The target is a TfoX N-terminal domain-containing protein from Alphaproteobacteria.

Target sequence: MAYDEEVAERMRDGLTGLPDVREVKMMGGLCFLLSGNMIGGVFNERAGRERAGVPLFMFRVGKDNVTEALAVPNVSHMINGQRRMNGFVQIAAEECPDAVLTDLLSLSVSFVGALPPKSKA

Starting nanobody, numbered sequentially along its chain: EVQLVESGGGLVQPGGSLRLSCAASGFNFGYSFMSWVRQAPGKGLEWVATINPFGNSTYYVDSVKGRFTISRDNAKKSLYLQMNSLRAEDTAVYYCARLGSGASRRRDPNNIDHRGQGTLVTVSS

Here is the predicted structure of the unmutated complex.
Amino acid sequence: MAYDEEVAERMRDGLTGLPDVREVKMMGGLCFLLSGNMIGGVFNERAGRERAGVPLFMFRVGKDNVTEALAVPNVSHMINGQRRMNGFVQIAAEECPDAVLTDLLSLSVSFVGALPPKSKA
Amino acid sequence: EVQLVESGGGLVQPGGSLRLSCAASGFNFGYSFMSWVRQAPGKGLEWVATINPFGNSTYYVDSVKGRFTISRDNAKKSLYLQMNSLRAEDTAVYYCARLGSGASRRRDPNNIDHRGQGTLVTVSS
């Protein structure tokens, strides 16, 4: 398990009041799902990267929101191996004030909340 | 179907106050950025204010800053605009608007994917 529990609590707190949010431990991180669709998560930067081990927030903001999200200082595309994850951005938790966290979560919730649900009753 | 129904408009004197309401249905209101936009007689749509899904980040056009307050009640699926210190130039039809997924804080009325029928605010002596 490769995520910082205090950083996870920051994301959890930022989602307070949203219905139908679930947490799933996946591939060394913690993912947050809205009605079964991933909205974001917390993980540590991969080994072999310049900032290996640094806690990161990840957000599924959607393709139409990526340009706006990238205009936020320190936000970057999420890369998985050699592939850019379309519609996903990331930011180091230490470089993400709570106001920025709220802004990025808002983009993610607005995008994912419009998707067909995958959750079961 | 998405429905947005505005209310609370009327005739008011300069310096007066009005509170607009918008009842939302047919979509997940608590997941959406919501805006108020207005259209003065003979003019195009002007963005007025936007609020994030959580209700804790708000944005205003400079001409209303400090006078208008946007708010929401997600449990009641309602959006509000408290308008204080009204001026003649605030006269317009006010529309409740849902923004599309790509239109978080933008001032562009063209990012509206749904709006209501509007409520008329007239500020006159």
């Amino acid at each position: 398990m490769a995520y910082d529990e205090e950083v996870a609590e920051r994301m959890r707190d930022g989602l307070t009041g949203l219905p139908d949010v679930r947490e799933v431990k996946m591939m060394g991180g913690l993912c947050f799902l809205l009605s079964g669709n991933m909205i974001g998560g917390v993980f540590n930067e991969r080994a072999g990267r310049e900032r290996a081990g640094v806690p990161l927030f990840m957000f599924r903001v959607g393709k139409d929101n990526v340009t706006e999200a990238l205009a936020v200082p320190n936000v970057s595309h999420m890369i998985n191996g050699q592939r850019r994850m379309n519609g996903f951005v990331q930011i180091a938790a230490e470089e993400c004030p709570d106001a920025v966290l709220t802004d990025l979560l808002s983009l993610s919730v607005s995008f994912v909340g419009a998707l067909p649900p995958k959750s079961k009753a | 179907e998405v429905q947005l129904v505005e209310s609370g408009g009327g005739l008011v004197q300069p310096g007066g106050s009005l509170r607009l309401s918008c009842a939302a249905s047919g979509f997940n209101f608590g997941y959406s950025f919501m805006s108020w936009v207005r259209q003065a007689p003979g003019k195009g749509l002007e963005w007025v204010a936007t609020i994030n899904p959580f209700g804790n980040s708000t944005y205003y056009v400079d001409s209303v800053k400090g006078r208008f307050t946007i708010s929401r009640d997600n449990a009641k699926k309602s959006l509000y605009l408290q308008m204080n210190s009204l001026r003649a130039e605030d006269t317009a039809v006010y529309y409740c608007a849902r923004l599309g997924s790509g239109a978080s804080r933008r001032r562009d009325p063209n990012n509206i994917d749904h709006r209501g029928q509007g409520t008329l605010v007239t500020v006159s002596s």

All structures and changes in binding described here are computed predictions rather than measurements.

## Round 1

Problem: What does Y31W do in the binder's CDR1?

Solution: It scores far below the starting design, which remains the running best. Tyrosine rests against target L18, P19, L34, V109 and G113. Tryptophan keeps the last three but loses the loop residues L18 and P19, suggesting that its larger ring fits this site poorly.

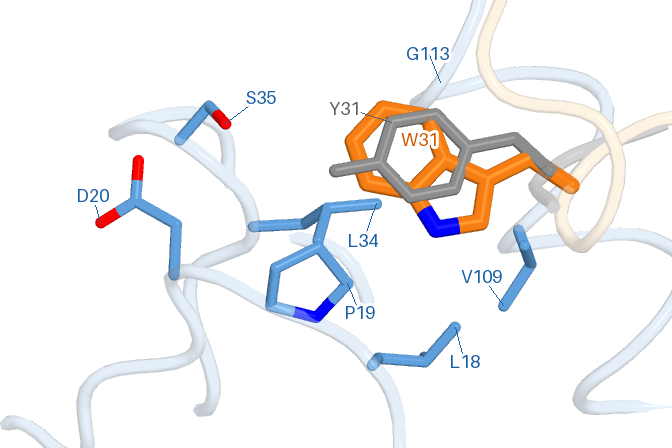
Y31W near target L18, P19 and L34, with the old side chain gray, the new one orange and target residues blue. These views use one predicted model apiece and draw its polar contacts as dashes; the text counts only contacts that most of the models share.

## Round 2

Problem: How does the binder fare with Y31Q/S57Y/S104N/R105N, spanning all three CDRs?

Solution: The set is predicted to be very damaging. Binder Q31 retains only target V109. Binder Y57 gains a hydrogen bond to the backbone of target A99, and N104 meets target D64, but these gains may not repay the lost aromatic packing.

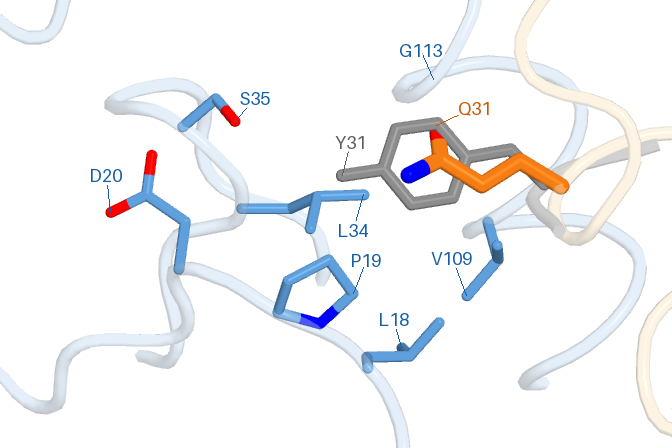
Y31Q beside target P19, L34 and V109.

## Round 3

Problem: What follows from F33L/F54Q/S101L/R106H, which replaces two binder phenylalanines?

Solution: The variant falls far below the running best. F33 and F54 originally cover a target helix at L105, S106, L107 and S110. The variant cannot be placed reliably, so its contacts are unknown, though losing both rings is a plausible cause.

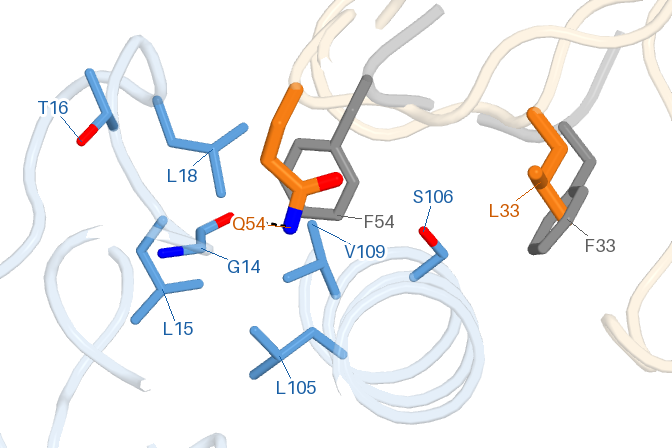
F54Q/F33L near target L18, L105 and S106.

## Round 4

Problem: Does S101G, removing a side chain from the binder's CDR3, matter?

Solution: It is predicted to be tolerated, scoring about level, and is not kept. Serine only grazes target N65, S110 and F111, and glycine makes no lasting contact, so there seems little to lose.

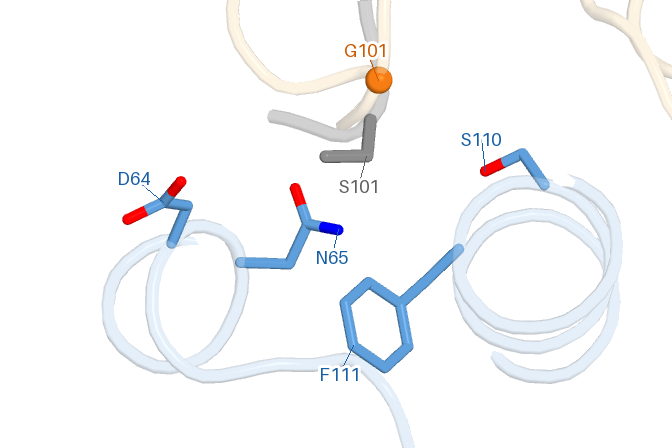
S101G with target N65, S110 and F111.

## Round 5

Problem: Where does F54M/S101K/R105S/R106K leave the binder?

Solution: It scores below the running best. Binder M54 keeps target L105 and S106 and reaches L18, while K106 forms a salt bridge with target E68. However, binder F33 loses target L107. Flexible methionine may be an imperfect substitute for a ring, but its effect is not isolated.

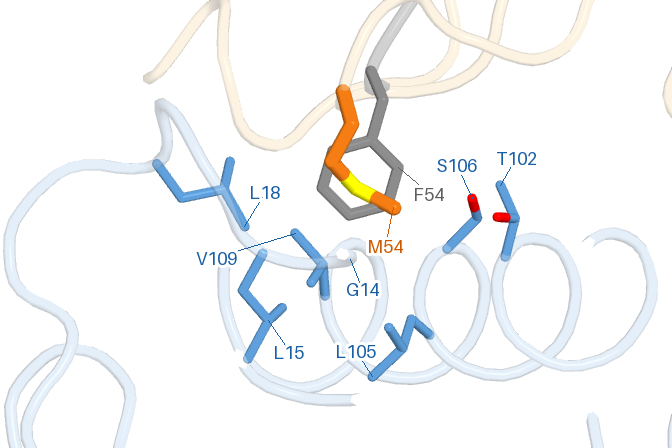
F54M among target L18, L105 and S106.

## Round 6

Problem: What is the effect of F54A/R105H on the binder?

Solution: The pair is predicted to be highly damaging. Neither new residue holds a contact. Because binder R105 only brushes target E68, the likelier cost is shrinking F54 to a methyl group too short to reach target L105 and S106.

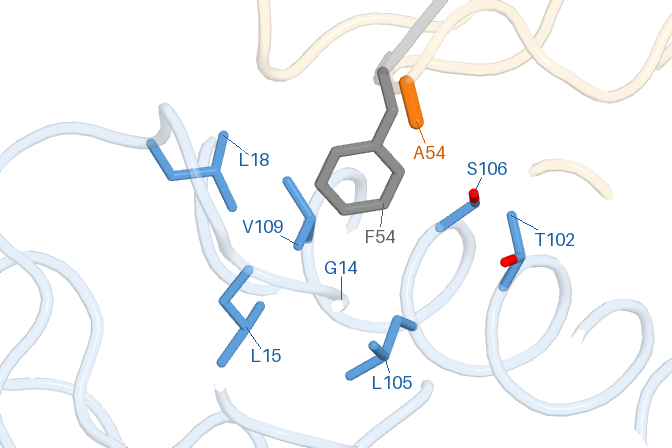
F54A facing target L105, S106 and V109.

## Round 7

Problem: How does the binder respond to F33S/F54V?

Solution: It lands far below the running best, with no dependable binding pose. A small polar serine and a short branched valine probably cannot cover the target helix around S106 as the rings do.

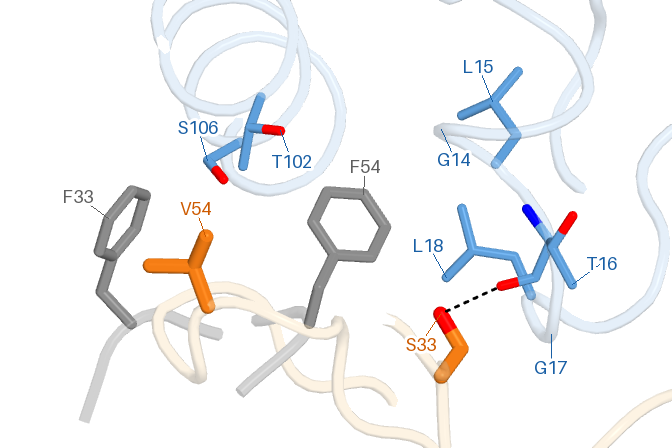
F54V/F33S near target L18, T102 and S106.

## Round 8

Problem: What happens when the binder takes Y31T/N56T/G102L/R105S?

Solution: The combination is predicted to be tolerated, with no clear change, and is not adopted. Binder T31 only skims the tyrosine's site, while L102 settles against target D64, and binder P53 and F54 gain target V109. These gains may offset the lost ring.

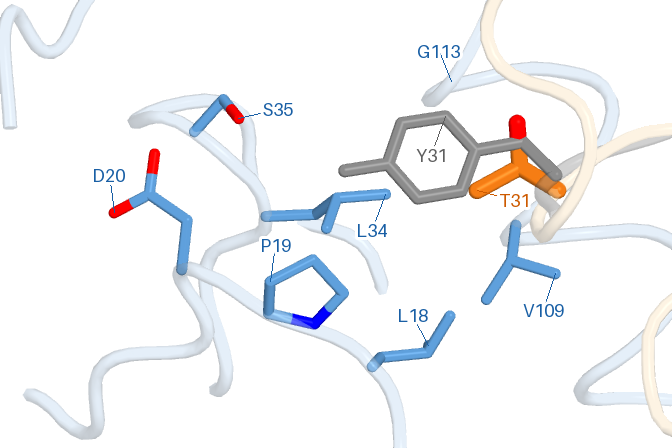
Y31T beside target L18, L34 and G113.

## Round 9

Problem: What does G102N do alone in the binder's CDR3?

Solution: It is predicted to be advantageous and becomes the running best. Glycine hardly reaches target D64, whereas asparagine lies against it, offering an amide that plausibly suits this acidic residue. Elsewhere, binder Y31 gains a hydrogen bond to target S35, and binder N28 meets target P19.

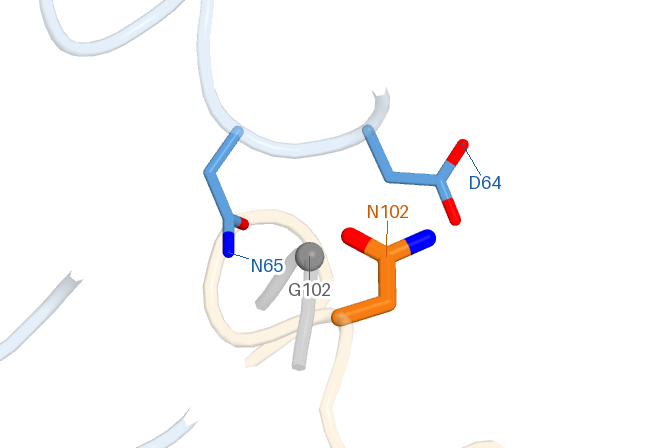
G102N next to target D64 and N65.

## Round 10

Problem: With N102 now in the binder, how does N28F/N102H compare?

Solution: It scores far below the running best. Binder H102 stays against target D64 and hydrogen-bonds to its backbone, but F28 loses target P19, and binder Y31 loses its bond to target S35. The CDR1 losses may dominate, though either mutation could be responsible.

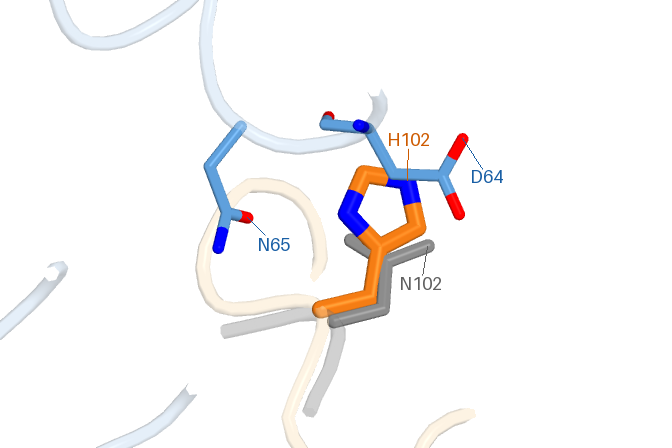
N102H next to target D64 and N65.

## Round 11

Problem: What comes of Y31Q/F54S, exchanging two binder rings for polar groups?

Solution: The exchange is predicted to be severely damaging, and no trustworthy pose emerges. In the running best, Y31 hydrogen-bonds to target S35 and the P19 backbone, while F54 lies on target L18, T102, L105 and S106. Replacing both probably removes too much hydrophobic contact.

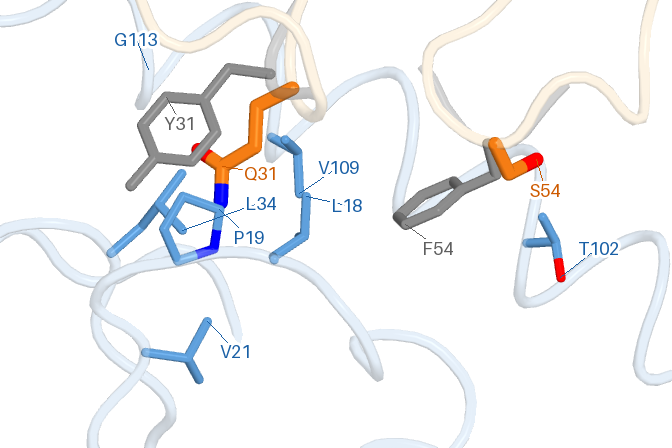
Y31Q/F54S laid onto the earlier design's pose, near target L18, P19 and L34.

## Round 12

Problem: How does G30A/R106Y affect the binder?

Solution: It scores above the running best, and both mutations carry forward. Binder A30 only brushes target L18, and Y106 gives up the arginine's salt bridge to target E68. Although binder S104 gains packing against target N65, the contacts do not readily explain the result.

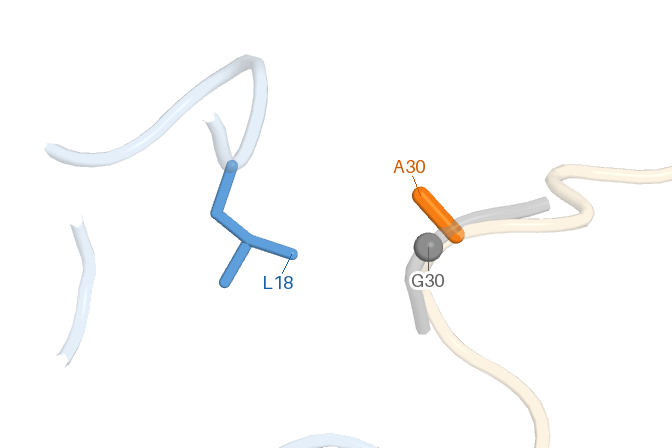
G30A near target L18.

## Round 13

Problem: What about S32H/P53V/S101T/Y106R, which includes restoring the binder's arginine?

Solution: The set is predicted to be advantageous and becomes the running best. Binder H32 and T101 both reach target A114. V53 extends the proline's packing from target S106 to V109 and S110, and its backbone hydrogen-bonds to S106, plausibly because valine has the NH that proline lacks. Binder R106 again pairs with target E68. No single mutation can take the credit.

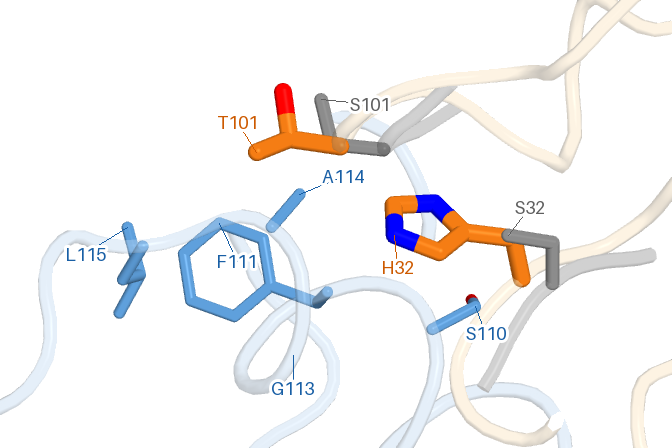
S101T/S32H beside target F111 and A114.

## Round 14

Problem: How does this updated binder handle F33N/F54L?

Solution: It drops far below the running best. Binder L54 keeps much of the ring's packing but loses target L105. N33 only grazes target S110, and binder V53 loses its backbone bond to target S106. The smaller side chains appear to loosen the fit along the helix.

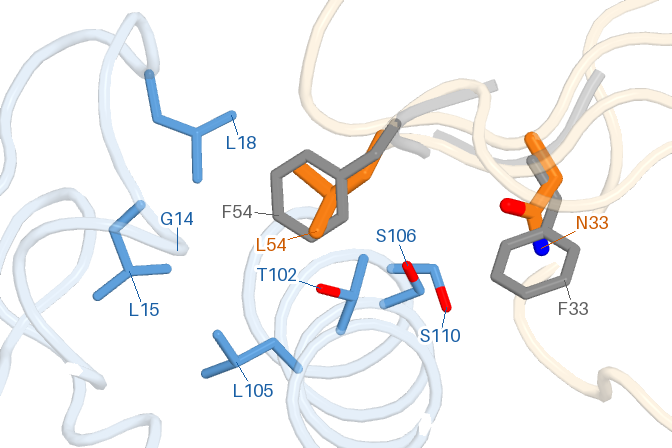
F54L/F33N near target L105, S106 and S110.

## Round 15

Problem: What does N102S/A103H do to the binder?

Solution: It is predicted to be strongly damaging. Binder H103 reaches target L107 and hydrogen-bonds to S110, but S102 forfeits the asparagine's bond to target D64. Binder F33 also loses target L107, so histidine may be competing for surface that is already covered.

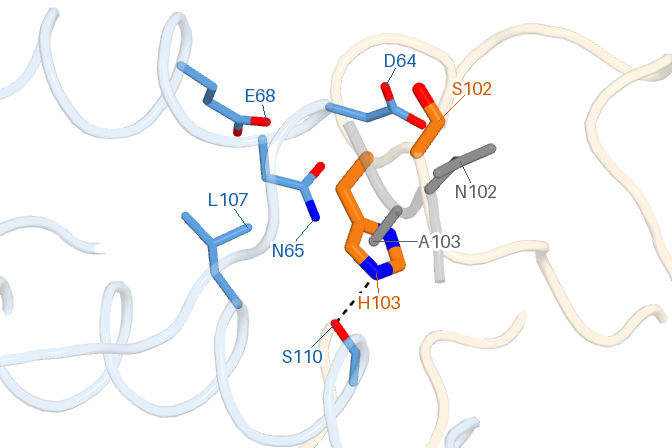
A103H/N102S with target D64, L107 and S110.

## Round 16

Problem: How does A30E/V53P, returning proline to the binder's CDR2, score?

Solution: It comes in below the running best. Binder E30 gains target P19, but P53 loses the backbone bond to target S106 and the packing against V109 and S110. This supports a role for valine, although the glutamate may also contribute.

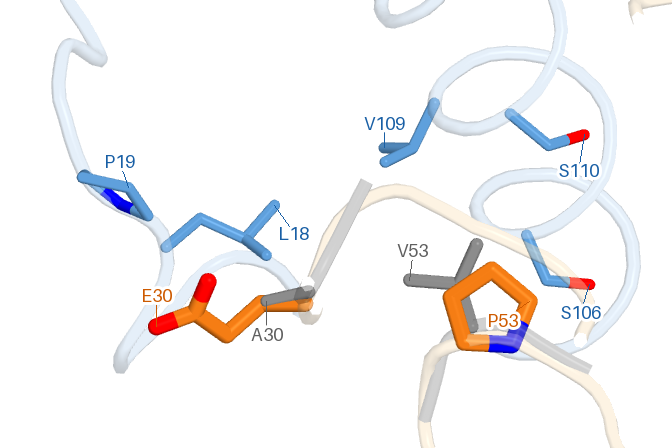
V53P/A30E near target P19, S106 and V109.

## Round 17

Problem: What results from A30E/S57R/N102D/S104W in the binder?

Solution: The combination is predicted to be very damaging. Binder R57 forms a salt bridge with target D103, but D102 puts a negative charge beside target D64. Binder W104 trades the serine's hydrogen bonds to target N65 and E68 for packing and a bond to the D64 backbone. Repulsion and lost polar contacts are plausible costs.

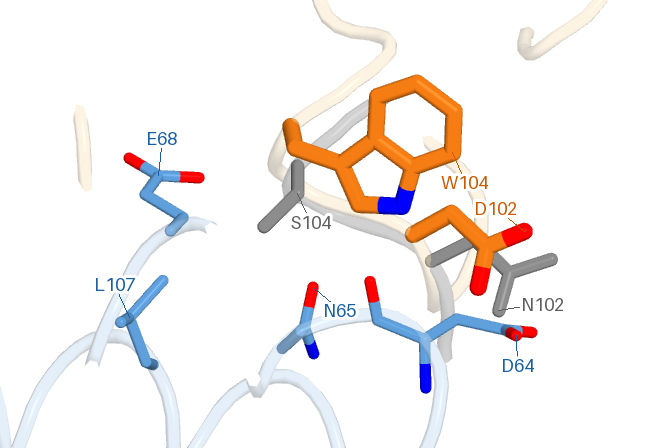
S104W/N102D beside target D64, N65 and E68.

## What the predictions favor

The overall best comes from round 13, carries G30A/S32H/P53V/S101T/G102N and scores far above the start, with a confidently modelled interface.

Final sequence: EVQLVESGGGLVQPGGSLRLSCAASGFNFAYHFMSWVRQAPGKGLEWVATINVFGNSTYYVDSVKGRFTISRDNAKKSLYLQMNSLRAEDTAVYYCARLGTNASRRRDPNNIDHRGQGTLVTVSS

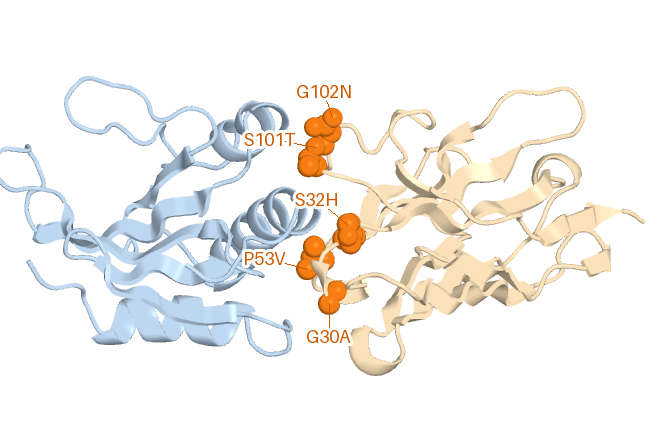
The final complex, with the target pale blue, the binder pale orange and side chains that differ from the start as orange spheres.

The predictions favor aromatic rings at binder positions 33 and 54, covering the target helix around S106. Binder V53 adds compact hydrophobic packing and a backbone bond there, while polar N52 bonds to target S106, and binder N56 and S57 to target D103. Binder Y31 joins ring packing with hydrogen bonds at target P19 and S35, though threonine is tolerated in one combination. Binder H32 and T101 extend coverage to target A114.

Facing target D64, N65 and E68, the favored binder residues are neutral hydrogen-bonding ones, N102 and S104. Binder R106 complements target E68, but its salt bridge appears dispensable.

On the binder, the predictions argue against tryptophan at 31 and, from combined mutations only, against smaller or polar residues at 33 and 54, proline at 53 and a negative charge at 102.